User: What surface does my minibinder cover on its target, a nicotinamidase-related amidase from Pseudomonadota?

Target sequence: MIELLKGFPSNVVAIACHGNVSRQDYDDVLIPAVEKALQSHDKVRMLYEVAPDFTGYDAGAAWEDFKTGMVHFTKWDRIAVITDIEWIAGAVKIFGVFLPSSVRVYPLAEAAQARLWITQAP

Starting binder sequence: PFPAMAQVAIKIIKKVKKAGIKDEKEQEKEIKKLIKEMLSDVIDEDDEEDRFYIEDFTKIVLYAIKQSQ

Modelled complex:
């Protein structure tokens, strides 16, 4: 399940992943939120929290995740991934090399620092 | 983005290493084959954009293999 987080500026898409995350979760929550933010902004930011109750992704979610990142390749300004899961943190750092945006990974204990950074003026 | 696709990347890296493939061109061929096999239900190979994204993901996985050597 993807939860859309409230209380962020309109150029920030903020979400938390809970339990199993499906293709439908991307199609219904994440992708529409990114598209809405791009209607009003040339560049957008993502705060992506992997909650403690997260269990995994299905293959459709994996492909939609990659395609969403790449189709908006030049539109990402900042991406913050919040996770204690080491394989996610490592892979996001590697994948971030291939984006022109600033990508950071934060542990769950530092979620406040992630929120400060993702809302910070350029 | 990318935490979900990282799960697929890790599985591919393990399979390439287990197969003992060291040559970069052979690694590239095997990675593309594995992407198509593992994601066959969600990839449309007739779609130009999906073919482009397969190439992009392949480059990322190759980079990850080099970093782990």
């Amino acid at each position: 399940m993807i939860e859309l987080l409230k209380g962020f500026p309109s150029n920030v898409v903020a979400i938390a992943c809970h339990g199993n995350v499906s293709r439908q979760d991307y199609d219904d929550v994440l992708i529409p939120a990114v598209e809405k933010a791009l209607q009003s902004h040339d560049k957008v930011r993502m705060l992506y929290e992997v909650a403690p109750d997260f269990t995994g992704y299905d293959a459709g979610a994996a492909w939609e995740d990659f395609k969403t990142g790449m189709v908006h390749f030049t539109k990402w300004d900042r991406i913050a991934v919040i996770t204690d899961i080491e394989w996610i943190a490592g892979a996001v750092k590697i994948f971030g090399v291939f984006l022109p945006s600033s990508v950071r990974v934060y542990p769950l204990a530092e979620a406040a620092q992630a929120r400060l950074w993702i809302t910070q003026a350029p | 983005p990318f935490p979900a696709m990282a799960q697929v990347a890790i599985k591919i890296i393990k399979k390439v290493k287990k197969a003992g493939i060291k040559d970069e061109k052979e690694q590239e061929k095997e990675i593309k084959k594995l992407i198509k096999e593992m994601l066959s239900d969600v990839i449309d190979e007739d779609d130009e954009e999906d073919r482009f994204y397969i190439e992009d993901f392949t480059k990322i996985v190759l980079y990850a293999i080099k970093q782990s050597q």

Expert: It covers a largely hydrophobic surface formed by two helical stretches of the target, one bearing Trp63, Phe66 and Met70, the other Trp87, Phe95 and Phe98. The binder's three helices lie over this surface, while its N-terminal loop reaches toward the target's strands and makes backbone hydrogen bonds to target Asp65. All structures and binding outcomes here are computed, not measured.

User: Each trial edits the working design, meaning the best binder so far. What does Pro1Arg/Phe2Tyr do?

Expert: Predicted binding is greatly reduced. Binder Pro1 originally rests against target Met46, Trp76 and Ile79, and binder Phe2 against target Phe66, Met70 and Leu99. A charge and a hydroxyl may suit these greasy surroundings poorly, but the variant cannot be placed reliably, so its contacts are unknown.

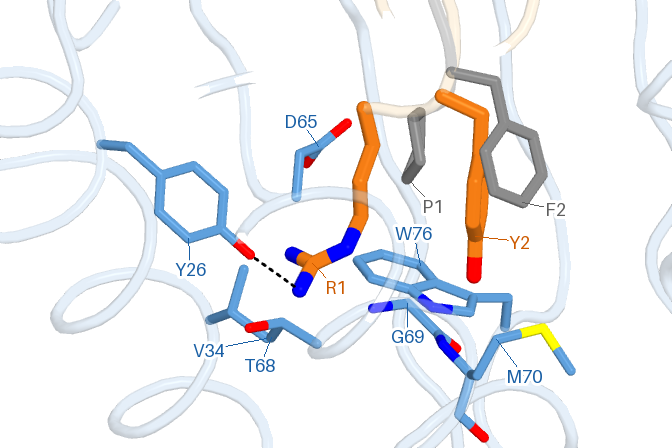
Pro1Arg/Phe2Tyr, with old side chains gray, new ones orange, and target residues including Asp65, Met70 and Trp76 blue. These views use one predicted model apiece and draw its polar contacts as dashes; the discussion ignores those that don't recur across predictions.

User: What about Ala4Glu/Asp56Leu?

Expert: The pair is predicted to be deleterious. Binder Ala4 sits among target Tyr57, Ala62 and Asp65, while binder Asp56, in helix 3, meets target Phe66 and Met70. Glutamate could crowd or repel target Asp65, though there is no dependable model of the new complex to check this against.

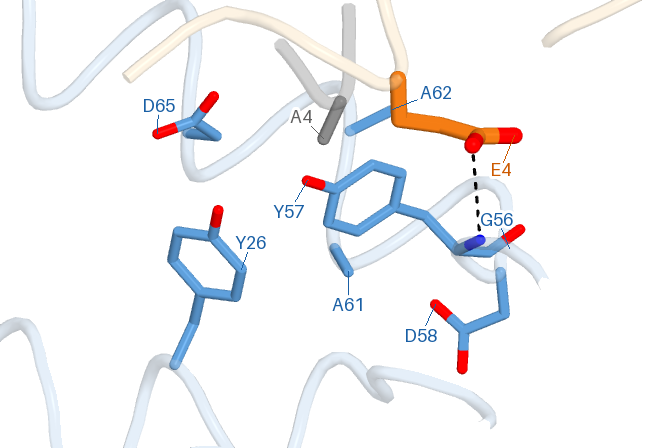
Ala4Glu beside target Tyr57, Ala62 and Asp65.

User: How does Pro3Ser/Ala6Thr fare?

Expert: It is disfavored by the calculation. Binder Pro3 nestles against target Tyr48, Ile88 and Val92, and binder Ala6 against target Trp87 and Ala91. Both edits bring hydroxyls to mostly nonpolar sites, and serine may loosen the loop. This remains inference, since the variant's placement is uncertain.

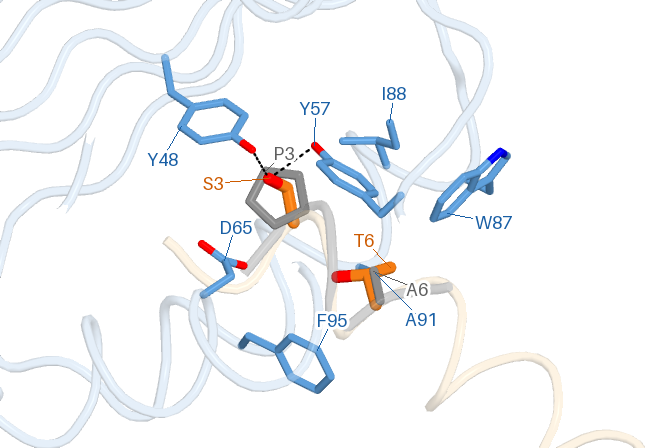
Pro3Ser/Ala6Thr with target Tyr48, Trp87, Ile88 and Ala91.

User: And Gln7Pro/Tyr53Phe?

Expert: Predicted binding is improved, and both edits enter the working design. Near the start of helix 1, where proline is often tolerated, binder Pro7 keeps the contact with target Trp87 but gives up glutamine's hydrogen bond to the target Tyr57 backbone. Binder Phe53 meets target Trp63, Phe66, Lys67 and Met70, as tyrosine does. Lower polarity may suit both sites, but neither edit can be credited alone.

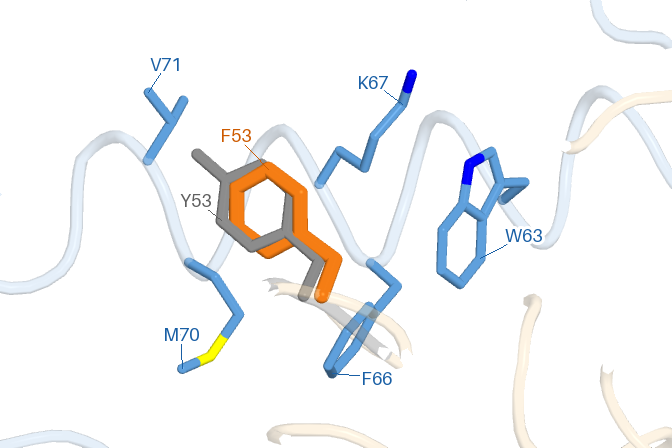
Tyr53Phe among target Trp63, Phe66, Lys67 and Met70.

User: What happens with Phe2Asn/Leu39Lys?

Expert: This is computed to be strongly unfavorable. Binder Phe2 covers target Phe66, Met70 and Leu99, and binder Leu39, in helix 2, lies against target Ala59 and Trp63. Polar replacements probably sacrifice hydrophobic burial, although no trustworthy arrangement emerges for the variant.

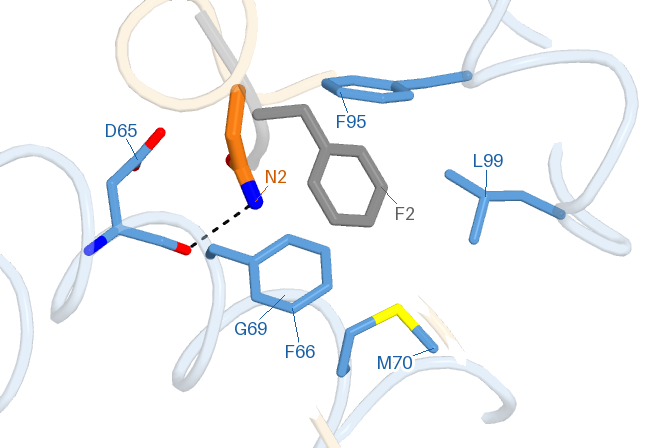
Phe2Asn near target Phe66, Met70 and Leu99.

User: What does Ala4Ile/Ile43Phe give?

Expert: A large drop in predicted binding. Both edits add bulk, at binder position 4 beside target Tyr57 and Asp65, and at binder loop position 43 against target Trp63. Crowding is plausible at either site, but the modelled complex is too uncertain to locate it.

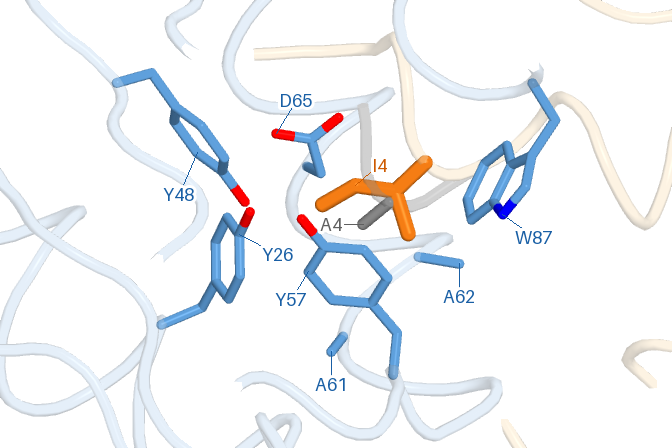
Ala4Ile with target Tyr57, Ala62 and Asp65.

User: How about Ile35Leu/Leu39Phe?

Expert: It is predicted to be strongly beneficial, and both helix 2 edits are carried forward. Binder Ile35 has no consistent target contact, whereas Leu35 reaches target Trp63. Binder Phe39 retains leucine's contacts with target Ala59 and Trp63 and adds Ala62. Elsewhere, binder Ala6 gains target Phe95, and binder Pro7 gains target Ala91. Together, the repositioned branch and the aromatic ring seem to enclose the target's tryptophan more fully.

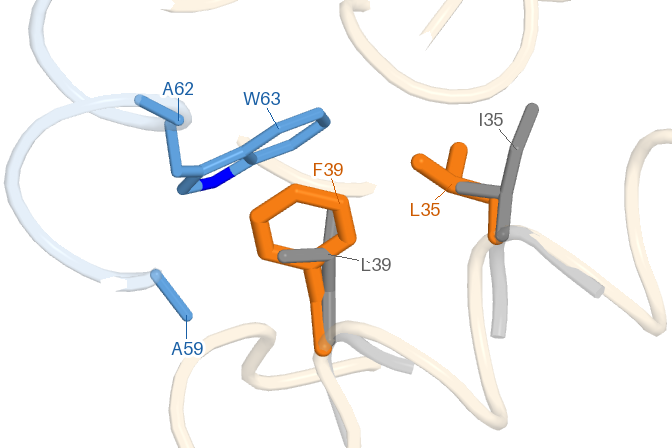
Ile35Leu/Leu39Phe beside target Ala59, Ala62 and Trp63.

User: What is the result of Pro1Tyr/Ala4Phe?

Expert: The calculation strongly disfavors it. Binder Tyr1 picks up target Leu99 but loses proline's contacts with target Met46 and Trp76. Binder Phe4 extends beyond alanine's neighbors to target residues including Tyr26 and Tyr48, while binder Phe2 loses target Gly69 and Met70. The rings may displace the loop, so additional contacts need not mean a better fit.

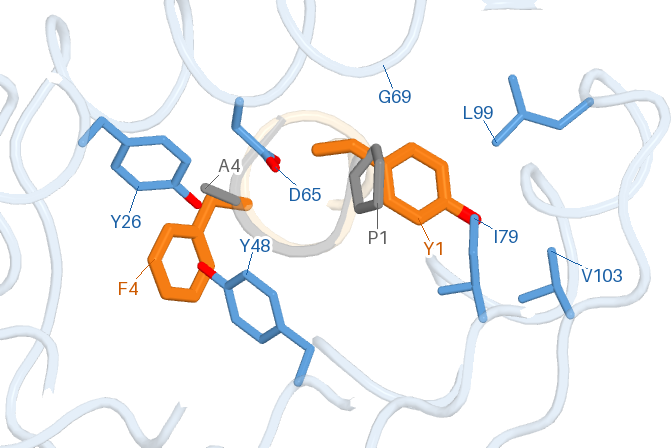
Pro1Tyr/Ala4Phe with target Tyr26, Tyr48, Ile79 and Leu99.

User: And Ala4Gly/Phe53Leu?

Expert: Predicted binding is sharply reduced. Binder Gly4 keeps its backbone hydrogen bond to target Asp65 but lacks alanine's packing against target Tyr57, Ala62 and Asp65. Binder Met5 also loses its backbone bond to that aspartate. Binder Leu53 touches the same residues as phenylalanine, so the missing methyl and a more flexible loop are the likelier causes.

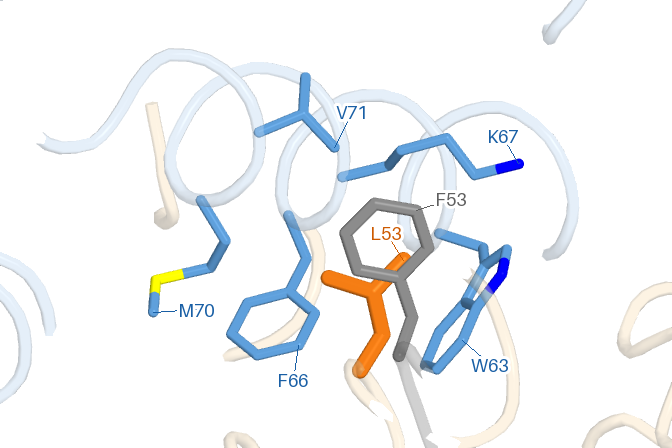
Phe53Leu among target Trp63, Phe66, Lys67 and Met70.

User: What about Phe53Leu/Gln67Met?

Expert: This pair is favored by the calculation and joins the working design. Binder Leu53 keeps target Trp63, Phe66, Lys67 and Met70 as neighbors, and binder position 67 has no lasting target contact before or after. Binder Glu49 gains a salt bridge to target Lys67, while binder Ile54 and Asp56 lose target Trp63 and Phe66, respectively. These mixed changes do not clearly explain the gain, but leucine's acceptance here casts further suspicion on glycine in the previous trial.

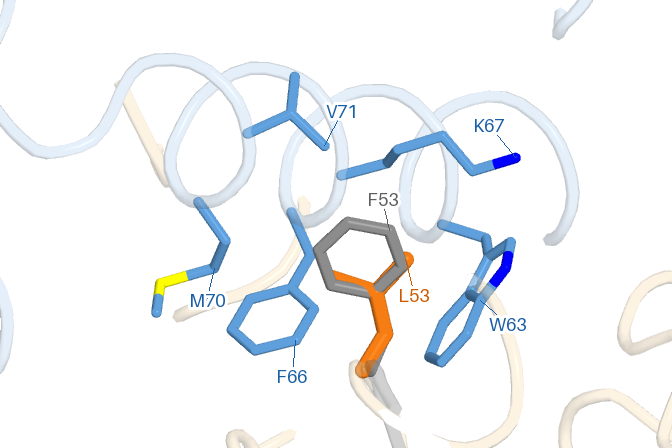
Phe53Leu with target Trp63, Phe66, Met70 and Val71.

User: How does Ala6Gly/Ala9Leu do?

Expert: It is computed to be unfavorable. In helix 1, binder Gly6 only grazes target Ala91 and Phe95, which alanine sits against. Binder Leu9 extends from target Phe95 to Ala91 and Ile94, but binder Pro7 and Ile10 lose contacts on that same target helix. Glycine may weaken the binder's helix, and leucine may push its neighbors away.

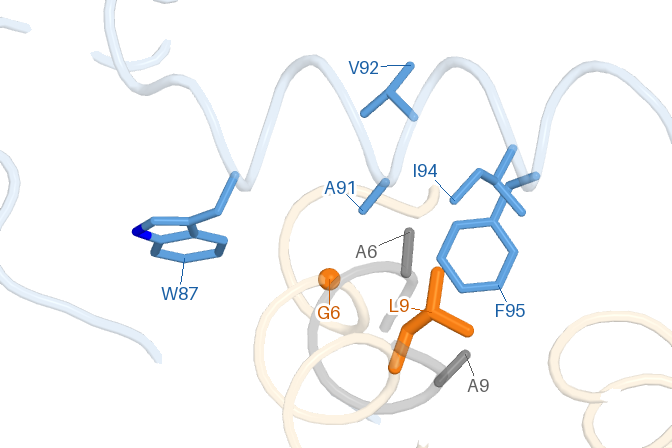
Ala6Gly/Ala9Leu facing target Ala91, Ile94 and Phe95.

User: And Ala9Leu/Lys18Ala?

Expert: That is predicted to be strongly deleterious. Binder Leu9 again broadens its reach, but binder Ala6 loses target Ala91 and Phe95, and binder Met5 loses its backbone bond to target Asp65. Binder position 18 makes no stable target contact in either form. Both leucine trials suggest limited room at binder position 9, though neither isolates that edit.

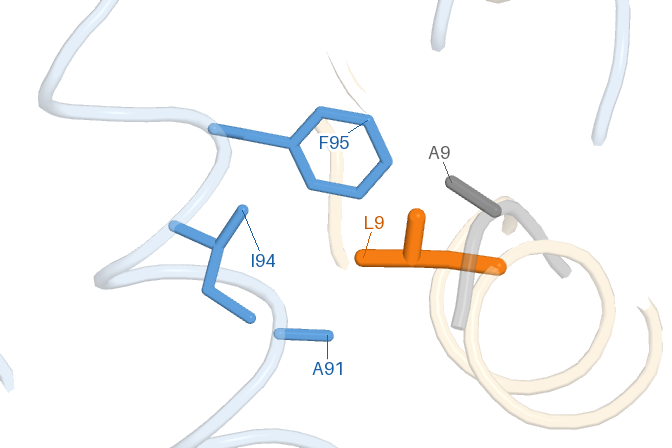
Ala9Leu beside target Ala91, Ile94 and Phe95.

User: What comes of Val8Ala/Met38Asp?

Expert: Predicted binding falls steeply. Binder Val8 and Met38 merely brush target Ala62 and Ala59, respectively, and their replacements lose even that. The bond from binder Met5 to target Asp65 also disappears. Such faint direct contacts hardly explain the size of the drop; perhaps the original residues brace the binder's own fold.

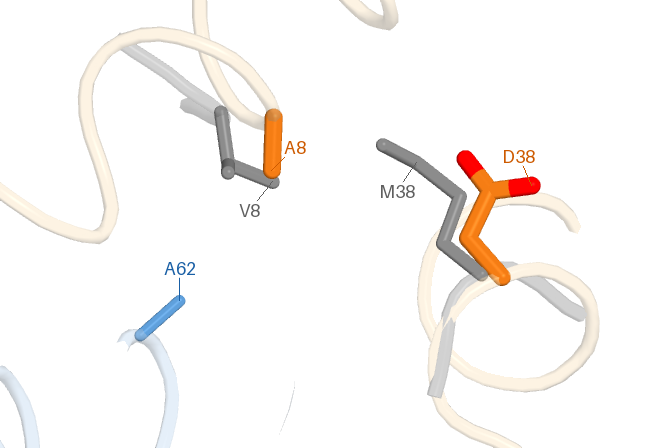
Val8Ala/Met38Asp with target Ala62.

User: How about Ala4Val/Ile13Met?

Expert: It is heavily disfavored by the calculation. Binder Val4 keeps alanine's partners, but neighboring Pro3 loses target Val92. Binder Met13 lacks isoleucine's contact with target Phe95, and binder Phe39 comes away from target Trp63. Valine's branching may shift the loop, or flexible methionine may fit less well; the trial cannot separate them.

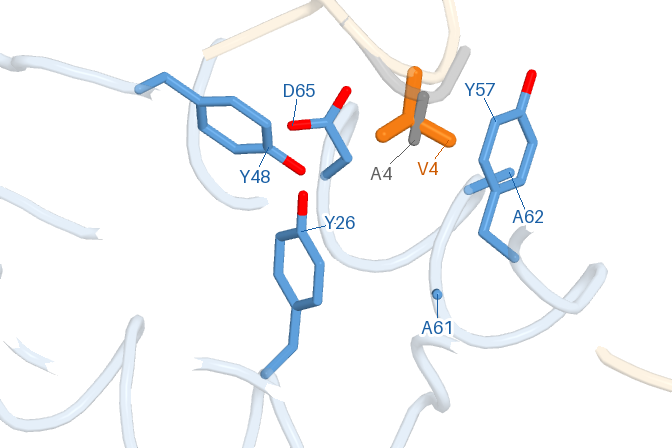
Ala4Val among target Tyr57, Ala62 and Asp65.

User: What does Phe39Tyr/Leu53Arg do?

Expert: The pair is computed to be highly unfavorable. Binder Tyr39 keeps target Ala59 but loses Ala62 and Trp63. Binder Arg53 retains leucine's neighbors, yet places a positive charge by target Lys67, whose salt bridge to binder Glu49 disappears. An awkwardly placed hydroxyl and charge repulsion could both contribute.

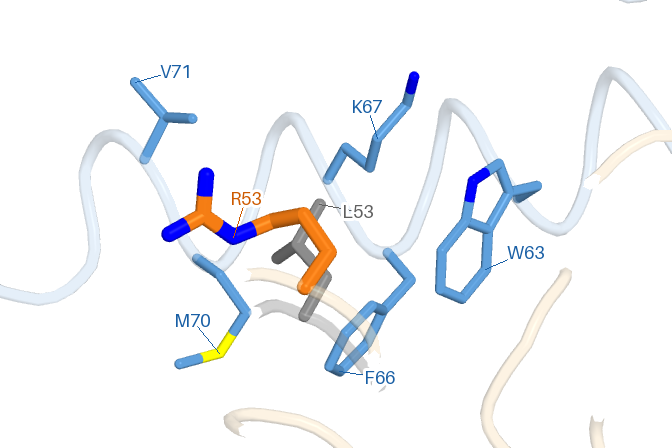
Leu53Arg near target Trp63, Lys67 and Met70.

User: And Phe57Tyr/Tyr63Ile?

Expert: Predicted binding is reduced. In helix 3, binder Tyr57 keeps target Phe66 and adds Phe95, while binder Ile63 preserves tyrosine's contact with target Phe98. Those local contacts do not explain the decline. It may reflect a wider shift, since binder Ile10 loses target Phe95 and binder Phe39 loses target Trp63.

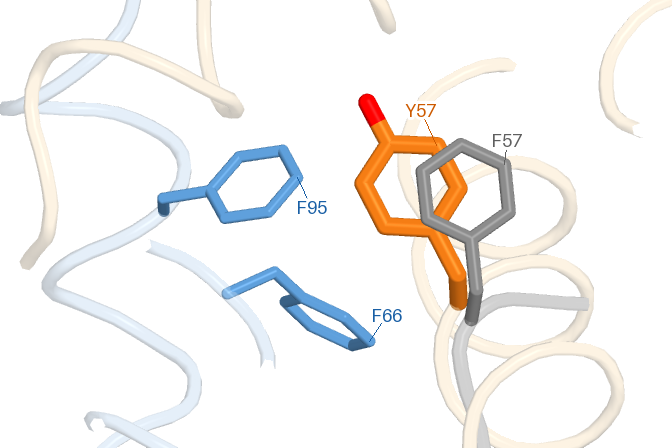
Phe57Tyr with target Phe66 and Phe95.

User: How does Pro3His/Ile43Trp fare?

Expert: It is predicted to be markedly deleterious. Binder His3 keeps proline's contacts with target Tyr48 and Val92 and adds others, including hydrogen bonds to target Tyr57 and Asp65. Binder Trp43, like isoleucine, meets target Trp63. However, binder Met5 loses its bond to target Asp65, and binder Pro7 and Ala9 lose target Ala91 and Phe95, respectively. The added bulk may unseat the start of helix 1.

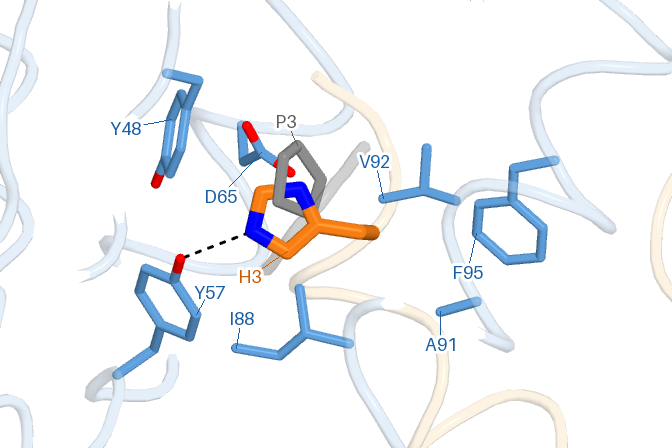
Pro3His among target Tyr48, Tyr57, Asp65 and Val92.

User: What about Phe2Leu/Ile60Glu?

Expert: The calculation disfavors it. Binder Leu2 keeps the backbone bond to target Asp65 but trades target Phe66, Gly69, Met70 and Leu99 for Val92 and Phe95. Binder Glu60 stays by target Phe95 and Phe98 while losing Phe66 and Met70. Both edits thus withdraw from the same hydrophobic patch, and a carboxylate among aromatic rings is probably costly.

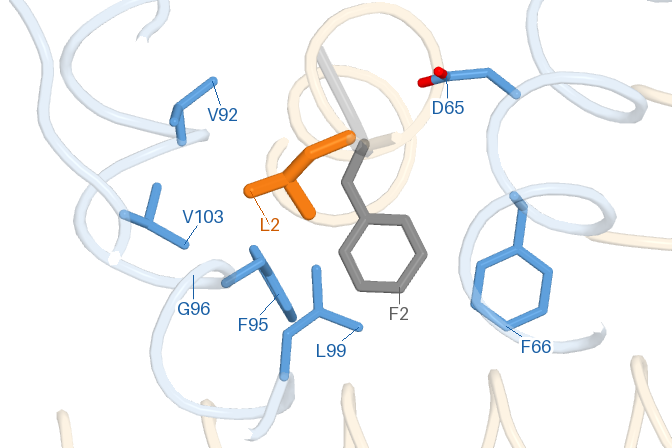
Phe2Leu beside target Phe66, Val92, Phe95 and Leu99.

User: Which design is best overall?

Expert: The working design carrying Gln7Pro/Ile35Leu/Leu39Phe/Tyr53Leu/Gln67Met. Its predicted binding is greatly improved over the start, and its interface is modelled with confidence.

Final sequence: PFPAMAPVAIKIIKKVKKAGIKDEKEQEKEIKKLLKEMFSDVIDEDDEEDRFLIEDFTKIVLYAIKMSQ

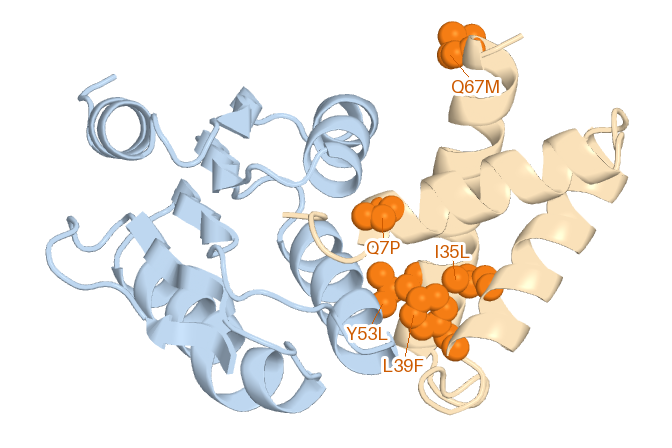
The final complex, with the target pale blue, the binder pale orange, and side chains that differ from the start as orange spheres.

User: So what does this target want from a binder?

Expert: The predictions favor a closely fitted N-terminal loop and hydrophobic cover over the target's aromatic residues, though paired edits leave individual preferences tentative. Binder Pro1, Phe2, Pro3 and Ala4 anchor the loop, with the backbones of Phe2, Ala4 and Met5 bonding to target Asp65. Alanine appears best sized for binder position 4, since every pair containing a larger or smaller residue there is disfavored.

Around target Trp63, the calculation favors binder Leu35 and Phe39 together, with Ile43 retained and a nonpolar residue such as leucine at position 53. Acidic binder Glu49 and Asp50 complement target Lys67. Along target Trp87, Ala91 and Phe95, it favors compact binder residues at positions 6, 7 and 9, while binder Ile60 spans both target helices.

The predictions argue against introducing charged or polar groups at the hydrophobic contacts, glycine at binder positions 4 and 6, and bulk that gains local contacts at the expense of its neighbors' fit.